Q: What chemical problem does this site on the phage antitermination protein Q from Moraxella pose for a nanobody?

A: The surface is mostly helical and mixes greasy side chains with charged groups and amides. A binder has to cover the former while leaving the latter with partners or access to water. The structures and binding effects discussed here are all computer predictions, not measurements.

Q: Here are the sequences, numbered sequentially along each chain rather than by an antibody scheme.

Target: MNEYKEWGKWVRHDPDRLSAKSSWGLVMRNNVPMGYDNYRMTDERGCQIDAAVASLASYSKVCAHVFVMTYVYGWSRDKIAKEYMTELMYQNTGRKATRFDVKDRLLVAEGYVAGITNIC

Starting nanobody: QVKLQQSGGGLVQPGGSLRLSCAASESNFITLAMGWYRQAPGNQRELVATITDEGTTNYADSVKGRFTISRDNAKNTVYLQMNNLEPGDTAVYYCNLLMLGPDGKVKKYWGQGTQVTVSS

Predicted starting complex, target first:
Amino acid sequence: MNEYKEWGKWVRHDPDRLSAKSSWGLVMRNNVPMGYDNYRMTDERGCQIDAAVASLASYSKVCAHVFVMTYVYGWSRDKIAKEYMTELMYQNTGRKATRFDVKDRLLVAEGYVAGITNIC
Amino acid sequence: QVKLQQSGGGLVQPGGSLRLSCAASESNFITLAMGWYRQAPGNQRELVATITDEGTTNYADSVKGRFTISRDNAKNTVYLQMNNLEPGDTAVYYCNLLMLGPDGKVKKYWGQGTQVTVSS
Repeated sequence: MNEYKEWGKWVRHDPDRLSAKSSWGLVMRNNVPMGYDNYRMTDERGCQIDAAVASLASYSKVCAHVFVMTYVYGWSRDKIAKEYMTELMYQNTGRKATRFDVKDRLLVAEGYVAGITNIC
Repeated sequence: QVKLQQSGGGLVQPGGSLRLSCAASESNFITLAMGWYRQAPGNQRELVATITDEGTTNYADSVKGRFTISRDNAKNTVYLQMNNLEPGDTAVYYCNLLMLGPDGKVKKYWGQGTQVTVSS
């Protein structure tokens, strides 16, 4: 069971659960596709993951965006590459983003969130 | 609507220096990157330097070691310090803003351009 997919469902029930207060948080909350799928996520654990994602956004907005687009928006890696990352990647490298560029950022995001939320 | 206000530029002799500035007029968007492009007559617009919101820089090979991009997050402003200018640097320089808009889509905005002329 992917805990972050359950977190995504938890956020889709109430987009205000993305608690970041900056203009980053506002844009991300406004685009959450609300849904009412059943989920296995306590409010306490959901808030811990949300806090870790907000912390990640202070370190790397791109990694935080990719995490939210993946687990909350439900976007495929190809869609994130095409719709979100390609212009940024093109400016930096002269090439389009691929799903592998998205996967790299998602792996960083997952490691960051796990590192914060699994430490006692 | 975002407006990019450019300043700096002008006429300088080879070996001289110039500093370009570009300020974004609003902050209700998520900045992903800012940068500088240039276009000489008869040529396509080319990347000069970019800086991401995280501080990662990228430079065209032709300007590495001579140009430095920097930004002031408090003023939403990007700078280009151009040292040891050559006649080949003569172009109109355009500020660029890459942002995530309130509709969740990536957008690009351009400044009006400023002329840099390097002539003996």

How do they fit together?

A: In the model, the binder's CDR1 and CDR3 cover the target's W24, V27, Y84 and L88, while CDR2 makes polar contacts with the target's S60, K61 and N92. This is the initial working design, and each variant is compared with the working design of the moment.

Q: Does T52H/D103N make this nanobody a better binder?

A: No, a worse one by prediction, so it is set aside. T52 in CDR2 only grazes the target's L88 and N92, and D103 in CDR3 grazes the target's N31. The variant has no reliable docked position. Histidine's bulk or the lost charge could be responsible.

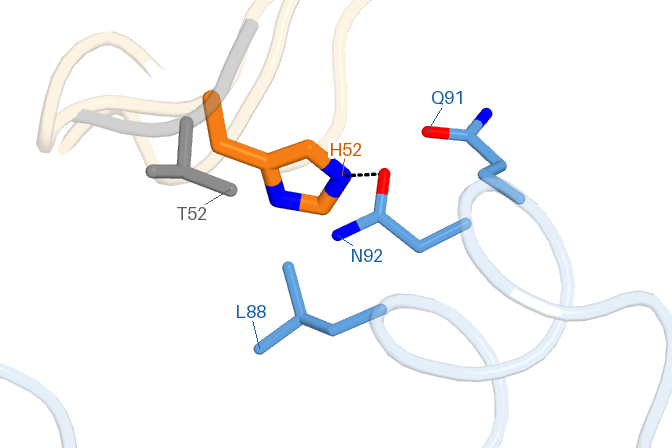
T52H beside the target's L88, Q91 and N92, with the old side chain gray, the new one orange and target residues blue. In every panel, a dashed line is a polar contact in that particular model; a bond that most other predictions lack is treated as absent in the text.

Q: If we introduced A33D, should we expect the binder to improve?

A: No, expect a steep decline. A33 in CDR1 lies just within reach of the target's L88 and Q91, and with aspartate the model finds no convincing complex. A carboxylate there probably loses water without gaining a countercharge.

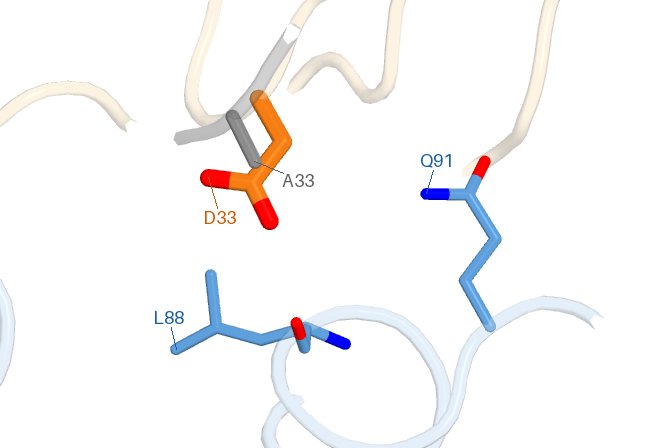
A33D with the target's L88 and Q91.

Q: Would I30V make the binder better?

A: Probably, yes, and this variant becomes the working design. I30 in CDR1 rests against the target's W24, V27 and H65. Valine keeps W24 and V27 but trades H65 for K61. Still branched and hydrophobic, yet a carbon smaller, it may settle more comfortably.

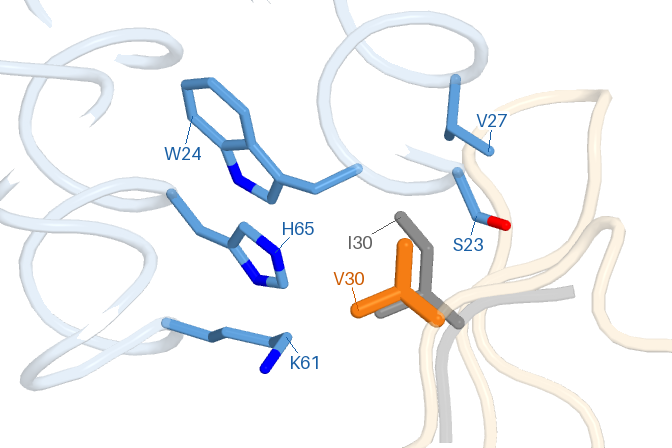
I30V among the target's S23, W24, V27, K61 and H65.

Q: Does L32Q improve binding?

A: No, predicted binding is far worse. L32 in CDR1 leans on the target's Y84, and with glutamine no dependable binding mode emerges. The likely cost is a polar amide where an aromatic ring had a greasy partner.

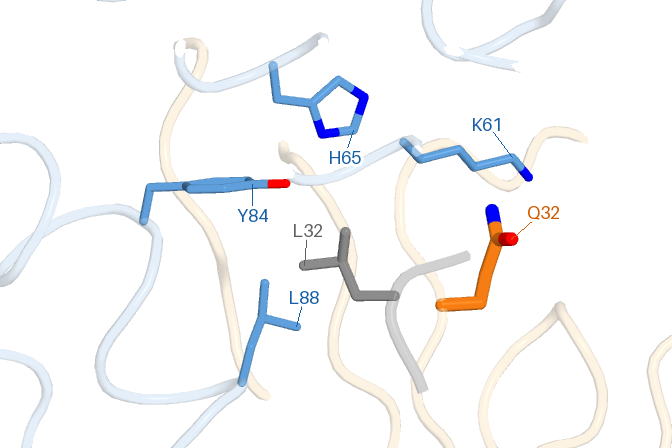
L32Q with the target's K61, H65, Y84 and L88.

Q: If we introduced G101I, should we expect an improvement?

A: No, expect a large decline. G101 in CDR3 hardly reaches the target's V27, and the isoleucine variant cannot be placed with confidence. Contacts explain little here, but glycine allows backbone angles that the loop may need.

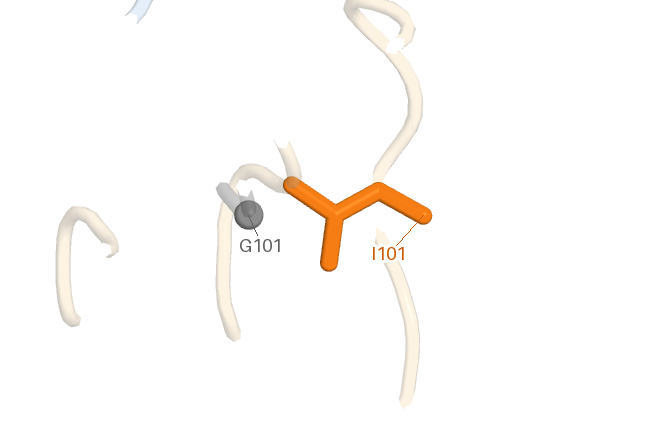
G101I, with no target residue near enough to be drawn.

Q: Would T52S/L100H make the binder better?

A: Probably not; it looks much worse. T52 only skims the target's L88 and N92, whereas L100 in CDR3 lies against the target's V27 and Y84. The variant's placement is uncertain. A polar imidazole may suit that hydrophobic patch poorly, though the serine could also contribute.

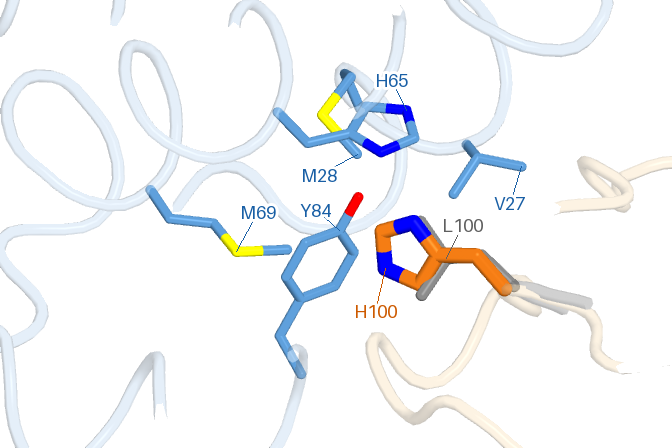
L100H with the target's V27, M28, H65, M69 and Y84.

Q: Does T50H make it a better binder?

A: No, a far worse one in the prediction. T50 in CDR2 hydrogen-bonds to the target's N92, and with histidine no trustworthy complex is found. Histidine can hydrogen-bond too, but its ring is probably too large for this spot.

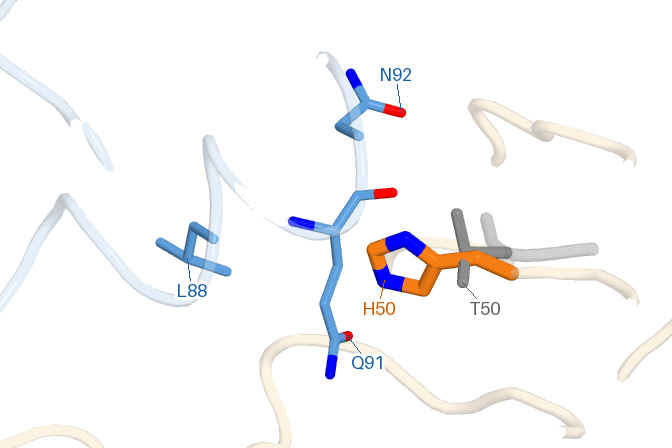
T50H beside the target's L88, Q91 and N92.

Q: If we introduced K108E, should we expect the binder to improve?

A: No, expect a sharp decline. K108 in CDR3 lies along the target's E87 and forms a salt bridge with it. The glutamate variant fails to dock convincingly, plausibly because attraction turns into repulsion.

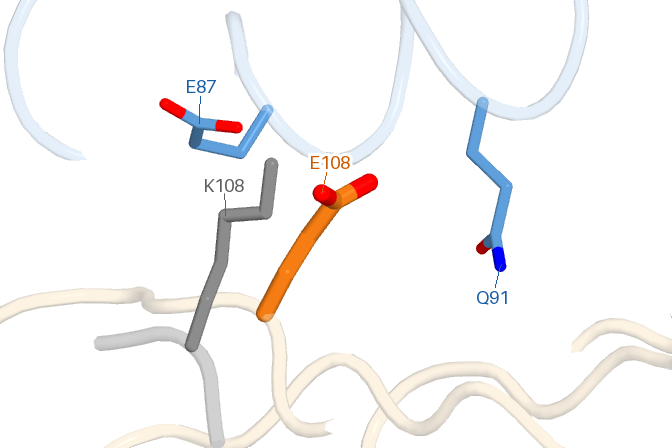
K108E with the target's E87 and Q91.

Q: Would G101L make the binder better?

A: Probably not; it looks far worse. The glycine's faint contact with the target's V27 again gives way to an uncertain complex. Leucine lacks isoleucine's branch next to the backbone, so the trouble may be the loss of glycine itself.

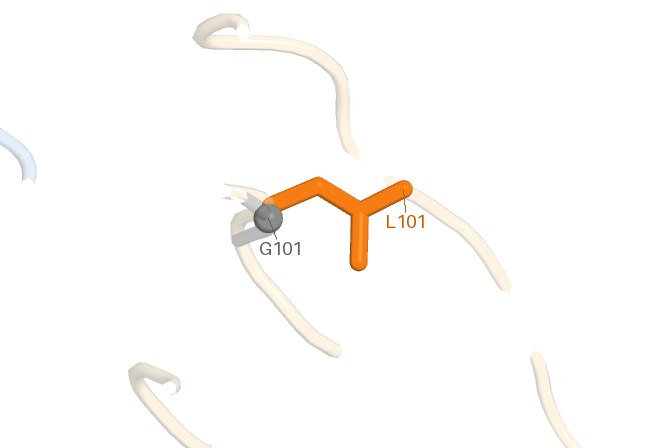
G101L, with no target residue within drawing range.

Q: Does N28D/G104L improve binding?

A: Yes, it is predicted to, and both mutations enter the working design. Binder position 28 in CDR1 stays peripheral, brushing the target's L26 and V27 instead of S23 and V27. In CDR3, G104 scarcely meets the target's V27 and N31, but leucine nestles against N31, Y73 and W75.

Elsewhere, the binder's D53 gains packing and a backbone hydrogen bond with the target's K61. The binder's N58 and N96 lose hydrogen bonds to the target's Q91, and N58 no longer rests on N92. Covering the aromatic rings is a plausible source of the gain, but neither mutation is seen alone.

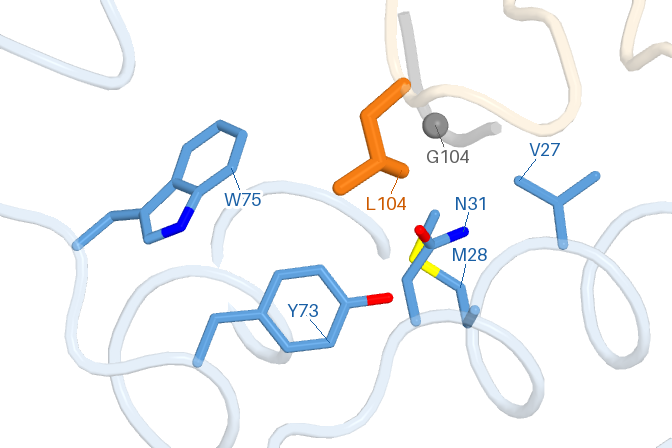
G104L with the target's V27, M28, N31, Y73 and W75.

Q: If we introduced L104V, should we expect a further improvement?

A: No, expect a decline, so leucine stays. Valine touches the same target residues, N31, Y73 and W75, but being shorter may cover them less well. The binder's D53 loses its hydrogen bond to the target's K61 backbone. Contacts gained by the binder's N96 with Q91, and by V106 and K108 with E87, apparently do not compensate.

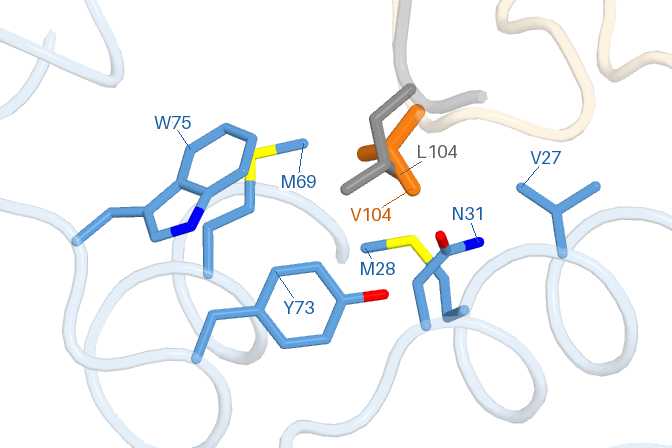
L104V with the target's V27, M28, N31, M69, Y73 and W75.

Q: Would D28E make the binder better?

A: Probably not; it looks unchanged, and aspartate remains. Either acid just brushes the target's L26 and V27, although the binder's V30 picks up the target's H65. Extra length seems to matter little at this edge.

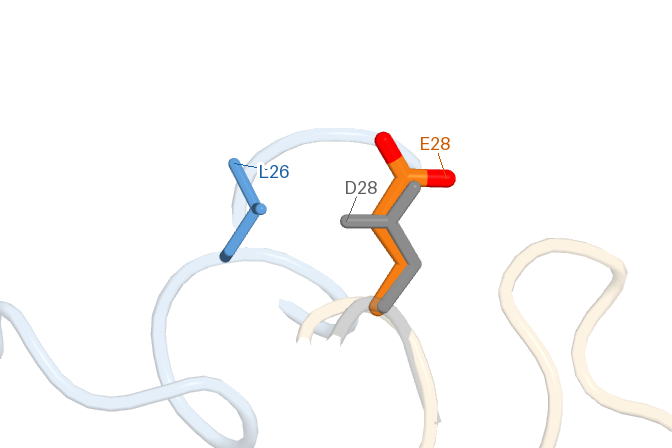
D28E near the target's L26.

Q: Does F29Y/L100F make it a better binder?

A: No, it is predicted to be no different, and is not carried forward. Either ring at 29 in CDR1 only grazes the target's S23. F100 keeps leucine's partners, the target's V27 and Y84, and adds M28, H65 and M69, while the binder's V30 exchanges V27 for H65. A larger hydrophobic group appears to fit at 100, but the pair brings no net benefit.

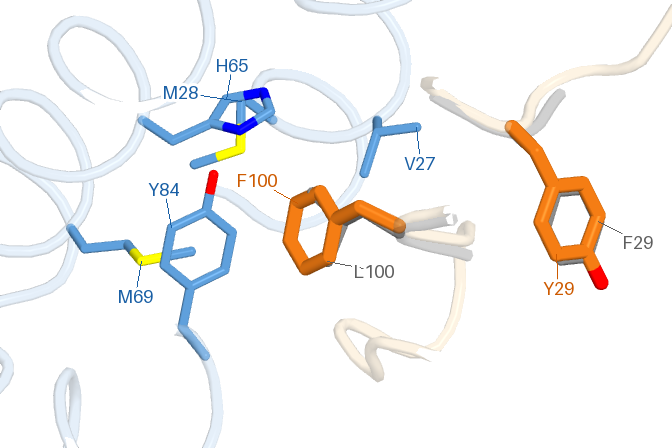
L100F and F29Y, with the target's V27, M28, H65, M69 and Y84.

Q: If we introduced L32I/V106S, should we expect the binder to improve?

A: No, expect a major decline. Binder L32 and V106, the latter in CDR3, both press on the target's Y84. Isoleucine keeps that contact, but serine only skims E83, Y84 and E87. Lost hydrophobic cover may outweigh the salt bridge K108 regains with the target's E87, though isoleucine's shape could also hurt.

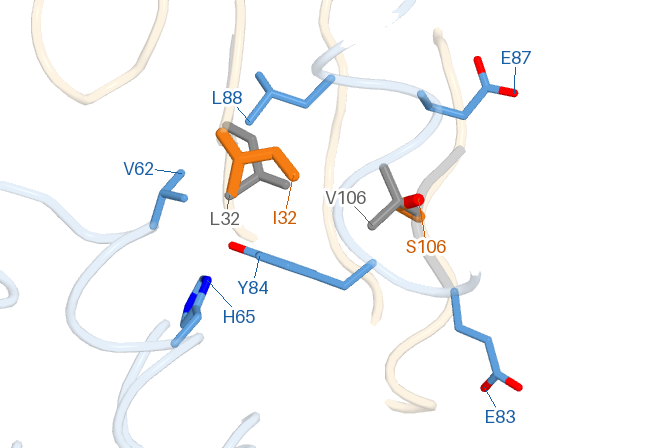
L32I and V106S with the target's V62, H65, E83, Y84, E87 and L88.

Q: Would L98I make the binder better?

A: Probably, yes, and it joins the working design. L98 in CDR3 sits against the target's E87 and L88, and isoleucine reaches Q91 as well. Hydrogen bonds also form from the binder's N96 to Q91 and from its T31 backbone to the target's K61. Moving the branch point may seat the binder more snugly.

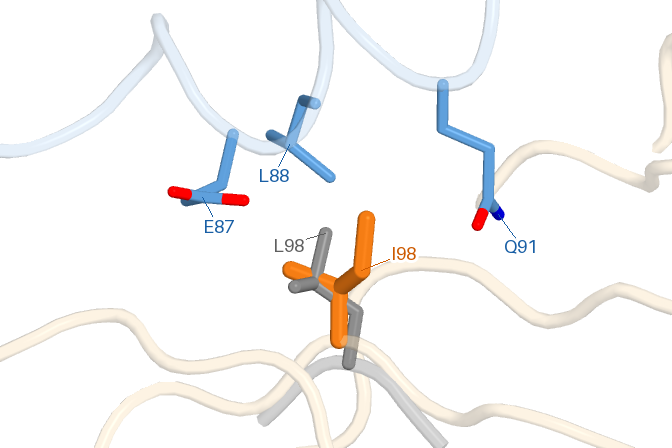
L98I with the target's E87, L88 and Q91.

Q: Does D53Y/K108R improve binding?

A: No, predicted binding is worse, so the working design stands. D53 in CDR2 holds the target's K61 through packing, a salt bridge and a hydrogen bond to its backbone; tyrosine keeps only the packing. K108 has little contact here, whereas arginine makes a salt bridge with the target's E87 and a hydrogen bond to Q91.

The binder's E54 shifts its hydrogen bond from the target's S60 to the K61 backbone, and N96 loses its bond to Q91. Giving up the aspartate may cost more than arginine supplies, but the effects are not separated.

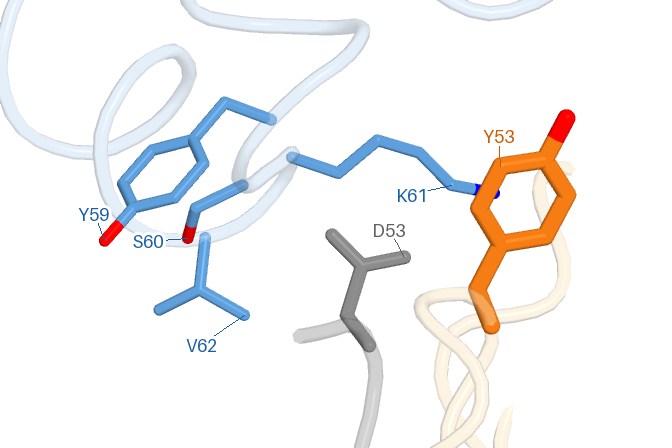
D53Y with the target's Y59, S60, K61 and V62.

Q: Which design is best overall?

A: The one carrying N28D/I30V/L98I/G104L. It has a confidently modelled interface and is predicted to bind far better than the starting nanobody.

Final nanobody: QVKLQQSGGGLVQPGGSLRLSCAASESDFVTLAMGWYRQAPGNQRELVATITDEGTTNYADSVKGRFTISRDNAKNTVYLQMNNLEPGDTAVYYCNLIMLGPDLKVKKYWGQGTQVTVSS

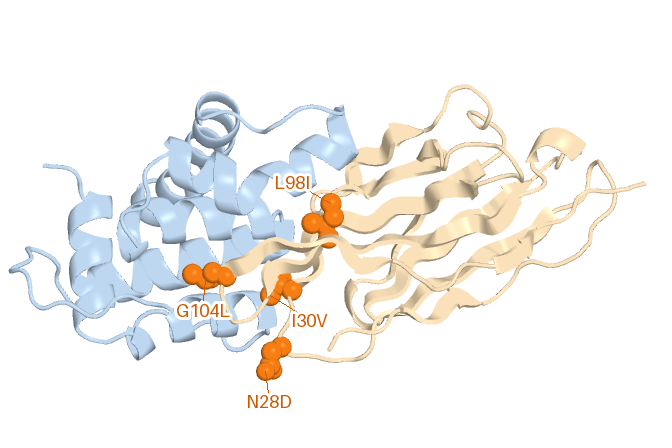
The final complex, with the target pale blue, the binder pale orange and the side chains that differ from the start as orange spheres.

Q: What does this target want from a binder?

A: The predictions favor well-fitted hydrophobic side chains: binder V30 against the target's W24 and V27, I98 against L88 and its neighbors, L104 against Y73 and W75, and L32, L100 and V106 around Y84. Shape counts, since valine is preferred to isoleucine at 30, isoleucine to leucine at 98, and leucine to valine at 104.

Polar contacts complete the modelled interface: binder D53 and the T31 backbone with the target's K61, E54 with S60, N96 with Q91, and the P102 backbone with N31.

The predictions also favor keeping glycine at binder position 101 and small, uncharged residues at 33 and 50. They argue against an acid at 108, facing the target's E87, and against polar side chains around Y84, although the evidence at 100 and 106 comes only from paired mutations.